The target is a bacterial SnoaL-like domain-containing protein.

Target sequence: MDDIEAIKQLKARYCRLLDTKDWAGYRQVLTDDVVMDTTDSGGDVIAGGDPFLDFLQVALAGTVTVHQCHTPEITVTSPSSADGIWAMEDRVRFPDGSDLNGFGHYHETYEKSDGAWRIKSSRLTRLRMDFSKPESG

Starting minibinder sequence: RDRVLELYKDDVERADEVFEYESDDKIVIGYHFYDDDSGDYYILIYVVDLDANLINSYSMVLRR

The two are predicted to dock like this:
Amino acid sequence: MDDIEAIKQLKARYCRLLDTKDWAGYRQVLTDDVVMDTTDSGGDVIAGGDPFLDFLQVALAGTVTVHQCHTPEITVTSPSSADGIWAMEDRVRFPDGSDLNGFGHYHETYEKSDGAWRIKSSRLTRLRMDFSKPESG
Amino acid sequence: RDRVLELYKDDVERADEVFEYESDDKIVIGYHFYDDDSGDYYILIYVVDLDANLINSYSMVLRR
């Protein structure tokens, strides 16, 4: 499998494992020292795969999420490194009925080790974030 | 754990605890709350590093 196709499949697993809350599988998409920049979504820069999973498990507790990524621009920069930009849409339904619908781009770097690509860094920039609390009834 | 709850009592009183995990090296406690005044939604995470005796916190604020 060529590197660009492998990275596309990596990002597909990222979205599926996140949305199905398969945390053991999702953790394997990230390097141990991944840096996740959530600041354009109102959060923090979180360094480390384990701290980021701690964050996600809290943030997405009781939610239903959909993340879809498309139209990637991927550049392999060395035998073991690559960059990627993905258009994306996400939805998060919170337990109280609050709803987030977001649109933006993932800006990512990837690292290959032991024959497997993983996300080394990711920043989600937001073009639009629609957040609302539903009215009663 | 009790000491973490005491330090962040105001946040706990306004929030639903949505996540708690404890292991030999850390305690993770998380809260969600909707602020009726601003219309913002808060996600608060406290991580007590038992080895380093530190409390790290993260937050995300979804703004209307």

Every structure and binding outcome described here is a computational prediction, not a measurement.

## Step 1: Position 19

Tyrosine in place of Phe19, on the binder's first strand, is predicted to be tolerated, ranking about level with the start. Phenylalanine only grazes target Val58, whereas tyrosine rests against target Val58 and Ala61. Binder His32, however, loses its hydrogen bond to target Ala59, so gains and losses may cancel. The start remains the parent sequence, on which the next swap is made.

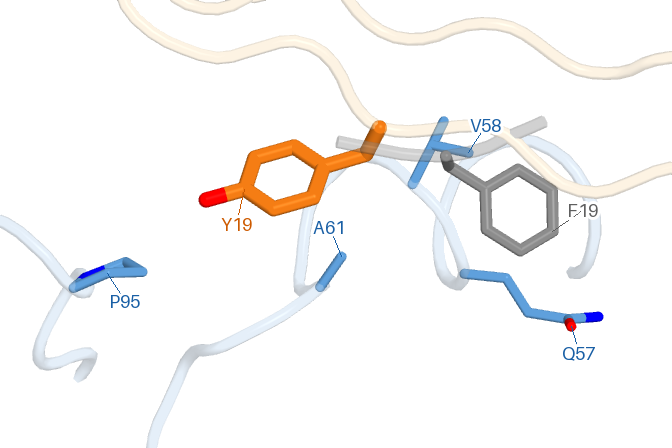
Tyrosine (orange) in place of binder Phe19 (gray), with target Gln57, Val58, Ala61 and Pro95 in blue. Throughout, dashed lines are the polar contacts of just the one model drawn; some don't hold up in repeat predictions, and the text doesn't count them.

## Step 2: Position 30

Valine in place of Gly30, on the second strand, is computed to be strongly unfavorable. Glycine just reaches target Val58, and with valine no reliable complex emerges. A branched side chain probably lacks room against the target helix.

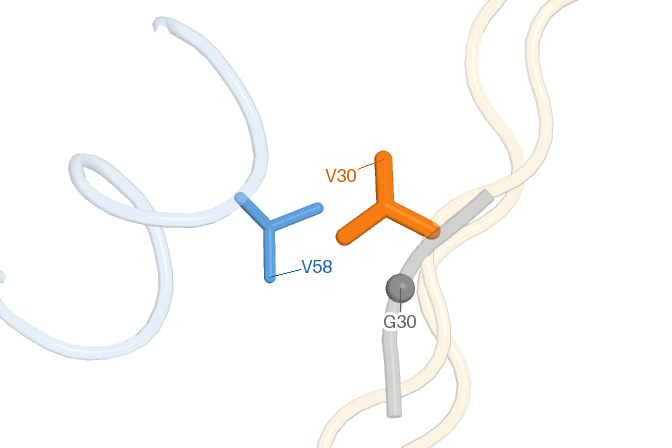
Valine in place of binder Gly30, overlaid on the parent pose beside target Val58.

## Step 3: Positions 19 and 30

With tyrosine in place of Phe19 and proline in place of Gly30, the binder ranks far lower. Both original residues skim target Val58, but the variant cannot be placed with confidence. Since tyrosine alone is tolerated, suspicion falls on proline, which lacks the backbone NH used in strand pairing.

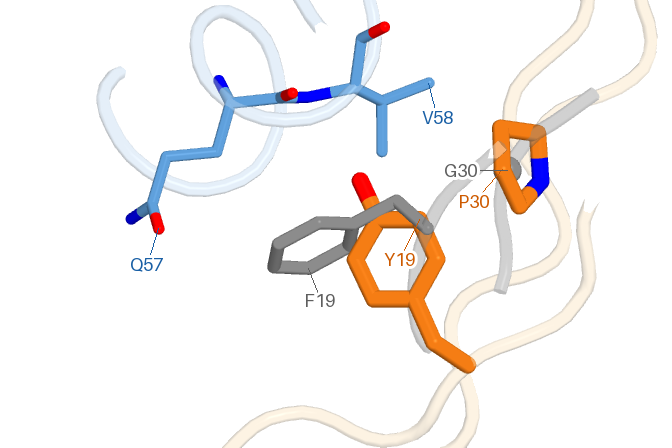
Tyrosine and proline in place of binder Phe19 and Gly30, overlaid on the parent pose near target Gln57 and Val58.

## Step 4: Positions 19, 41, 63 and 64

Tryptophan in place of Phe19, phenylalanine in place of Tyr41, glutamate in place of Arg63 and leucine in place of Arg64 are together predicted to be very damaging. In the parent sequence, Tyr41 lies against target Phe94 and Phe131, and the terminal arginines brush the latter. The variant has no dependable binding arrangement, and no single swap can be blamed.

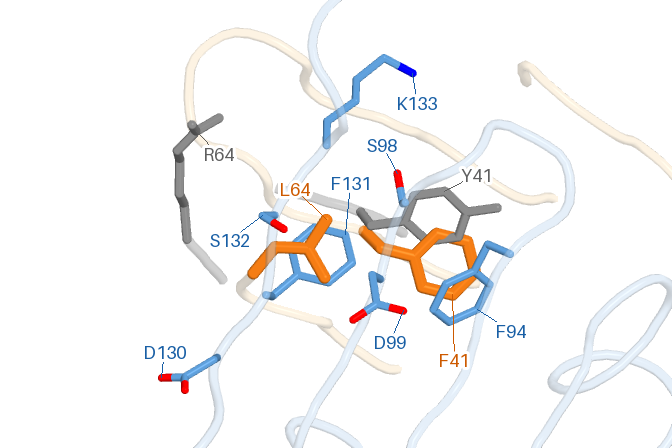
Phenylalanine and leucine in place of binder Tyr41 and Arg64, overlaid on the parent pose near target Phe94, Phe131 and Lys133.

## Step 5: Positions 32 and 45

Phenylalanine in place of His32 and valine in place of Ile45 are computed to be roughly neutral together. Binder position 32 trades hydrogen bonds to the backbone of target Val58 and Ala59 for nonpolar contact with that alanine. On the third strand, valine retains isoleucine's contacts with target Phe55 and Val58. The parent sequence stays unchanged.

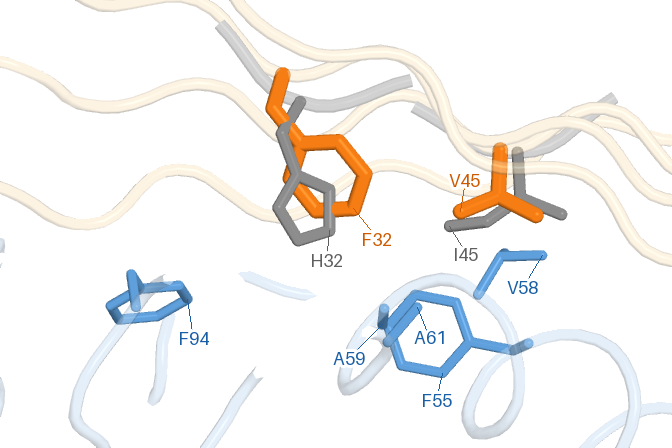
Phenylalanine and valine in place of binder His32 and Ile45, with target Phe55, Val58 and Ala59.

## Step 6: Position 45

Leucine in place of Ile45 ranks far lower. Isoleucine nestles against target Phe55 and Val58, while its isomer yields no trustworthy complex. Because valine preserves those contacts, the site may prefer side chains that branch next to the backbone, a shape that also suits strands.

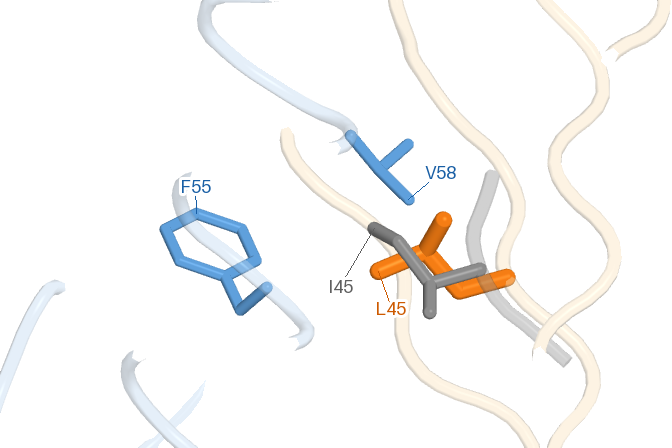
Leucine in place of binder Ile45, overlaid on the parent pose beside target Phe55 and Val58.

## Step 7: Position 19

Valine in place of Phe19 is predicted to be advantageous. A glancing touch on target Val58 becomes steady packing, and binder Glu17, Tyr21 and His32 gain contact with target Ala61, Gln57 and Pro95, respectively. The smaller residue may let the sheet settle closer. This variant becomes the parent sequence.

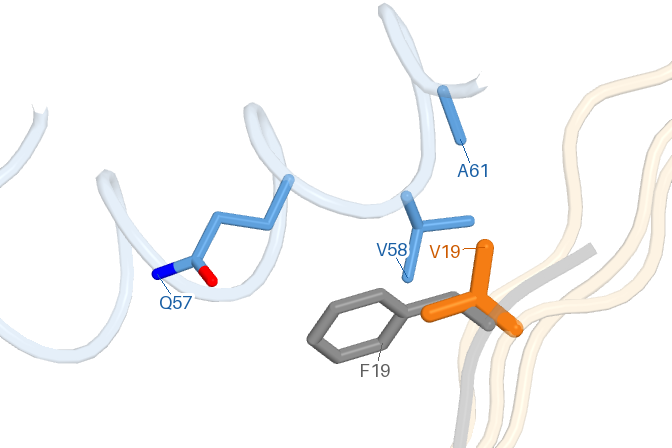
Valine in place of binder Phe19, with target Gln57, Val58 and Ala61.

## Step 8: Positions 19, 20, 41 and 45

Phenylalanine in place of Val19, isoleucine in place of Glu20, phenylalanine in place of Tyr41 and valine in place of Ile45 are computed to be favorable as a set. Binder Phe19 now covers target Val58 and Ala61, while binder Ile20 makes no lasting contact. Positions 41 and 45 keep their hydrophobic partners but leave target Asp96 and Asp54, respectively. Binder Asp16 also no longer sits near target Asp96, possibly easing repulsion. No swap can take individual credit, and all four carry forward.

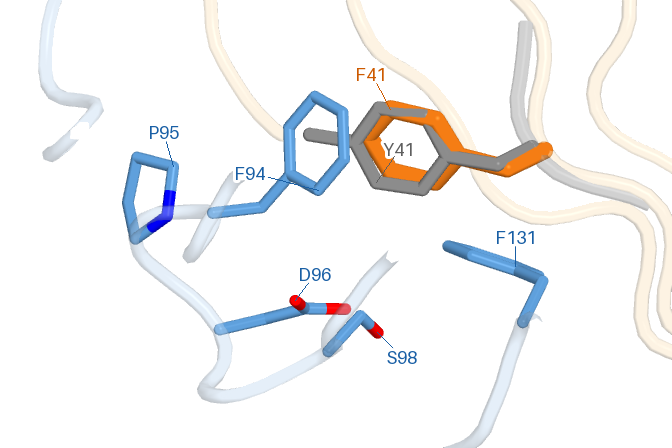
Phenylalanine in place of binder Tyr41, with target Phe94, Asp96 and Phe131.

## Step 9: Position 30

Tryptophan in place of Gly30 is predicted to be severely damaging. No credible bound position is found. As with valine, the likely problem is bulk in the narrow space beside target Val58.

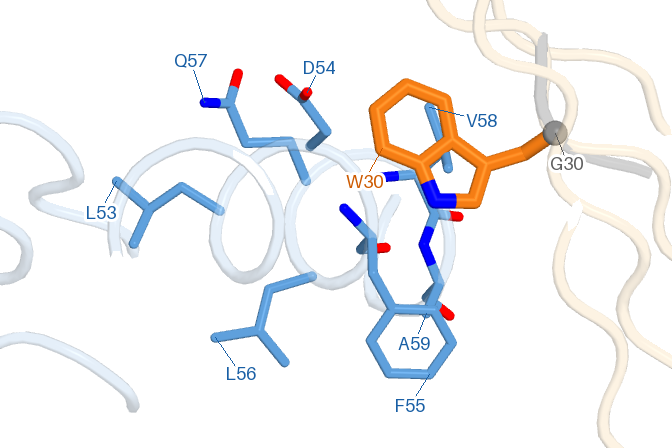
Tryptophan in place of binder Gly30, overlaid on the parent pose along target Leu53 through Ala59.

## Step 10: Position 17

Leucine in place of Glu17, on the first strand, ranks much lower. Glutamate only skims target Pro95, and leucine has no consistent partner. So small a contact change does not explain the drop.

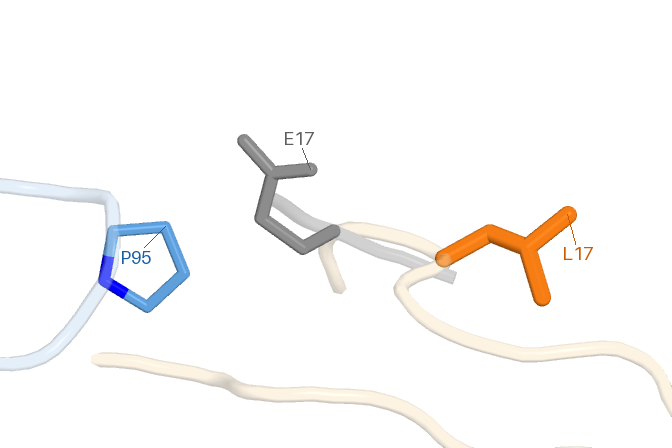
Leucine in place of binder Glu17, with target Pro95.

## Step 11: Positions 31 and 41

With methionine in place of Tyr31 and tyrosine in place of Phe41, the design ranks higher. Neither residue at position 31 steadily touches the target. Binder Tyr41 keeps target Phe94 and Phe131 and adds target Asp96, plausibly because a hydroxyl-bearing ring suits an aromatic patch with a polar rim. Binder Glu17, Phe19 and His32 also gain packing. The swaps' separate effects are unknown, and both enter the parent sequence.

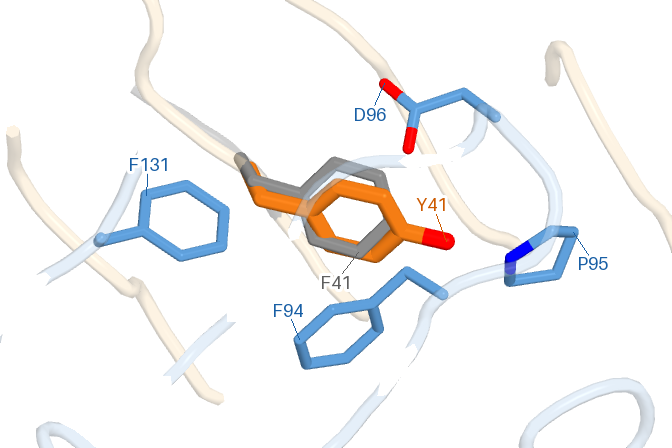
Tyrosine in place of binder Phe41, with target Phe94, Asp96 and Phe131.

## Step 12: Positions 21, 28, 29 and 61

Leucine in place of Tyr21, lysine in place of Val28, tryptophan in place of Ile29 and histidine in place of Val61 are computed to be highly unfavorable together. The lysine adds a salt bridge to target Asp54 and a hydrogen bond to target Gln57, and leucine adds contact with target Val58. Positions 29 and 61 interact as before. Yet binder Phe19, His32 and Tyr41 lose packing against target Val58, Ala59 and Asp96, respectively. Attractive new contacts may come at the expense of the wider fit.

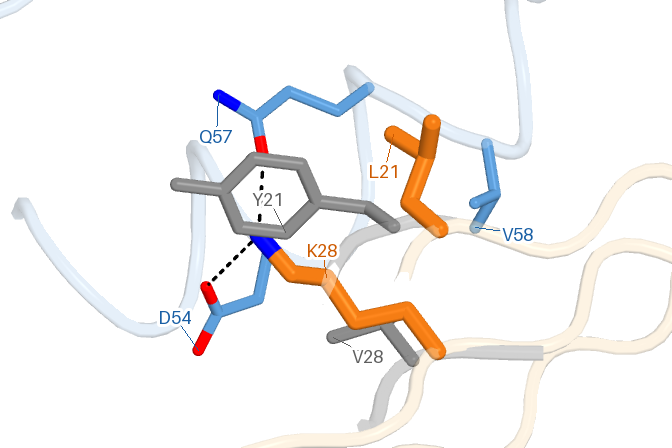
Lysine and leucine in place of binder Val28 and Tyr21, with target Asp54, Gln57 and Val58.

## Step 13: Positions 32 and 36

Aspartate in place of His32, paired with glutamate in place of Asp36, is predicted to be very damaging. Binder Asp32 merely brushes target Pro95, giving up histidine's hydrogen bonds to the target backbone. In the binder's loop, Glu36 loses the salt bridge to target Lys133 despite keeping its charge. Either loss could matter.

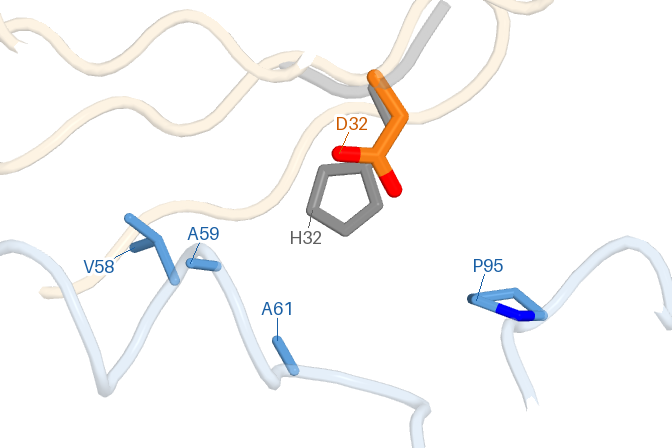
Aspartate in place of binder His32, with target Val58, Ala59 and Pro95.

## Step 14: Position 32

Phenylalanine in place of His32, now alone, ranks lower. The ring touches target Ala59 and Phe94 but cannot make histidine's hydrogen bonds, and binder Ile43 loses target Ala59. The neutral result in step 5 hints that Val45 offset this cost there, although the parent sequence differed.

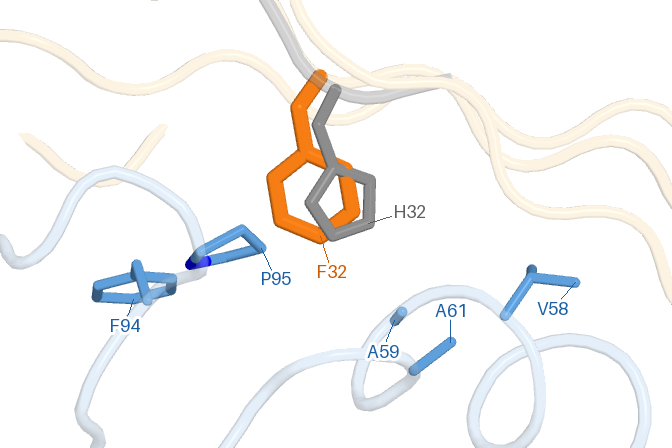
Phenylalanine in place of binder His32, with target Val58, Ala59 and Phe94.

## Step 15: Positions 19, 21, 41 and 45

Proline in place of Phe19, glutamate in place of Tyr21, phenylalanine in place of Tyr41 and lysine in place of Val45 together rank far lower. The prediction settles on no convincing complex. Proline in a strand and a charge facing target Phe55 and Val58 are plausible causes, but neither is tested alone.

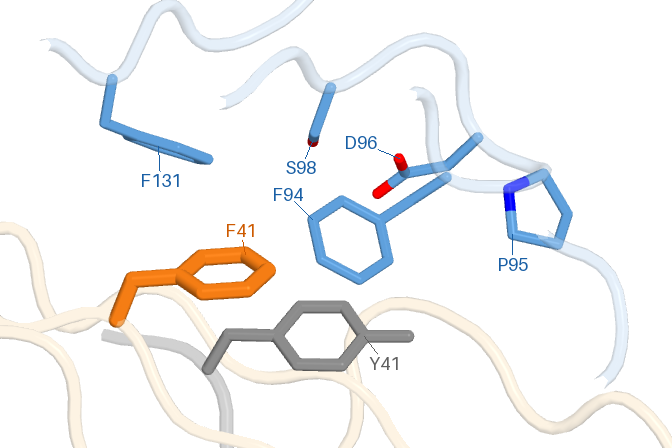
Phenylalanine in place of binder Tyr41, with target Phe94, Pro95, Asp96 and Phe131.

## Step 16: Positions 30 and 62

Alanine in place of Gly30 and phenylalanine in place of Leu62 are computed to be strongly unfavorable as a pair. Alanine presses on target Val58, and the fourth-strand phenylalanine additionally reaches target Leu100. Meanwhile, binder His32 loses its hydrogen bond to target Ala59, and binder Tyr41 leaves target Asp96. Extra bulk at either site may displace the sheet.

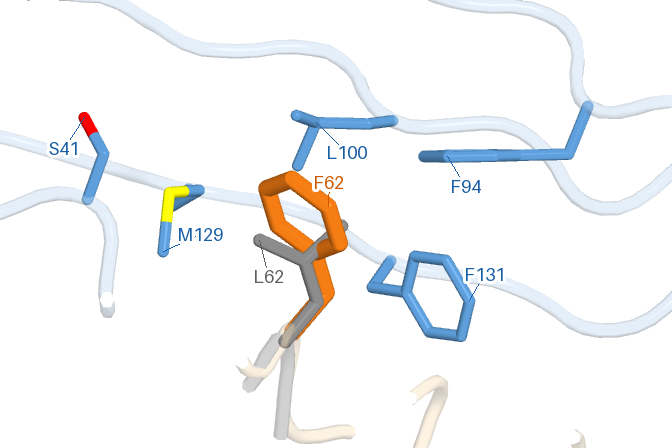
Phenylalanine in place of binder Leu62, with target Phe94, Leu100 and Phe131.

## Step 17: Positions 17, 28, 61 and 62

Glutamine in place of Glu17, serine in place of Val28, and isoleucine in place of both Val61 and Leu62 are predicted to be damaging in combination. The isoleucines preserve existing contacts, and serine hydrogen-bonds to the backbone of target Asp54. Glutamine, however, scarcely reaches target Pro95, binder Lys26 stops packing against target Asp54, and binder Asp36 loses its salt bridge. These losses may outweigh the new bond.

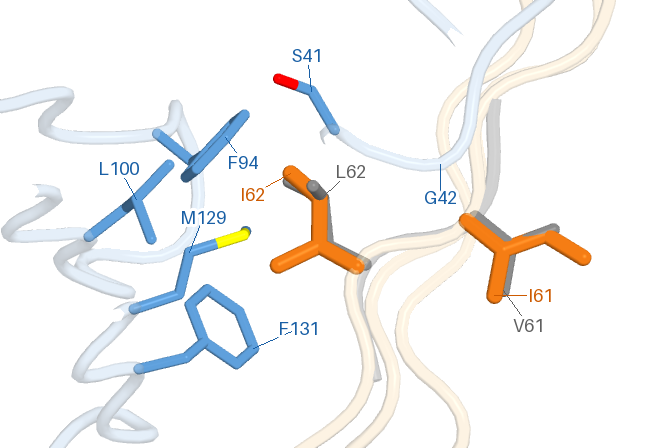
Isoleucine in place of binder Val61 and Leu62, with target Gly42, Phe94 and Phe131.

## The resulting design

The parent sequence from step 11 is the best overall and ranks far higher than the start.

Final sequence: RDRVLELYKDDVERADEVFIYESDDKIVIGMHFYDDDSGDYYILVYVVDLDANLINSYSMVLRR

It differs from the start only at Ile20, Met31 and Val45. Of these, only Val45 steadily touches the target, so any benefit from the others is presumably indirect.

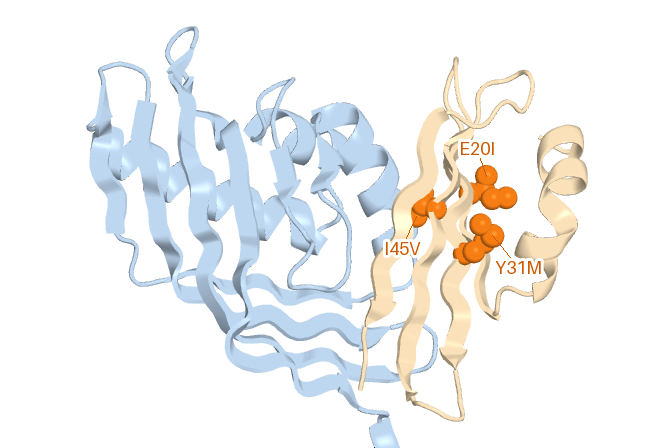
The final complex, with the target pale blue, the binder pale orange and the changed side chains Ile20, Met31 and Val45 as orange spheres.

## What the target wants from a binder

The predictions favor a sheet lying close against the target helix around Phe55 and Val58. On the binder, that means glycine at 30, a compact beta-branched residue at 45, and hydrophobic side chains at 19, 28 and 43. Histidine is preferred at 32, where it hydrogen-bonds to the target backbone.

Binder Tyr41 and Leu62 supply aromatic and aliphatic surfaces for target Phe94 and Phe131. The binder's fourth strand adds packing through Tyr58 and Met60, while its Ser59 and Val61 make backbone hydrogen bonds with target Asp44 and Gly42. At the edges, binder Lys26 and Asp36 complement the charges of target Asp54 and Lys133, and glutamate is favored at 17 for unclear reasons.

The predictions argue against bulk at binder position 30, leucine at 17 or 45, and losing histidine's hydrogen bonds at 32. Less directly, from combined swaps, they also disfavor proline within the strands and a charge at 45.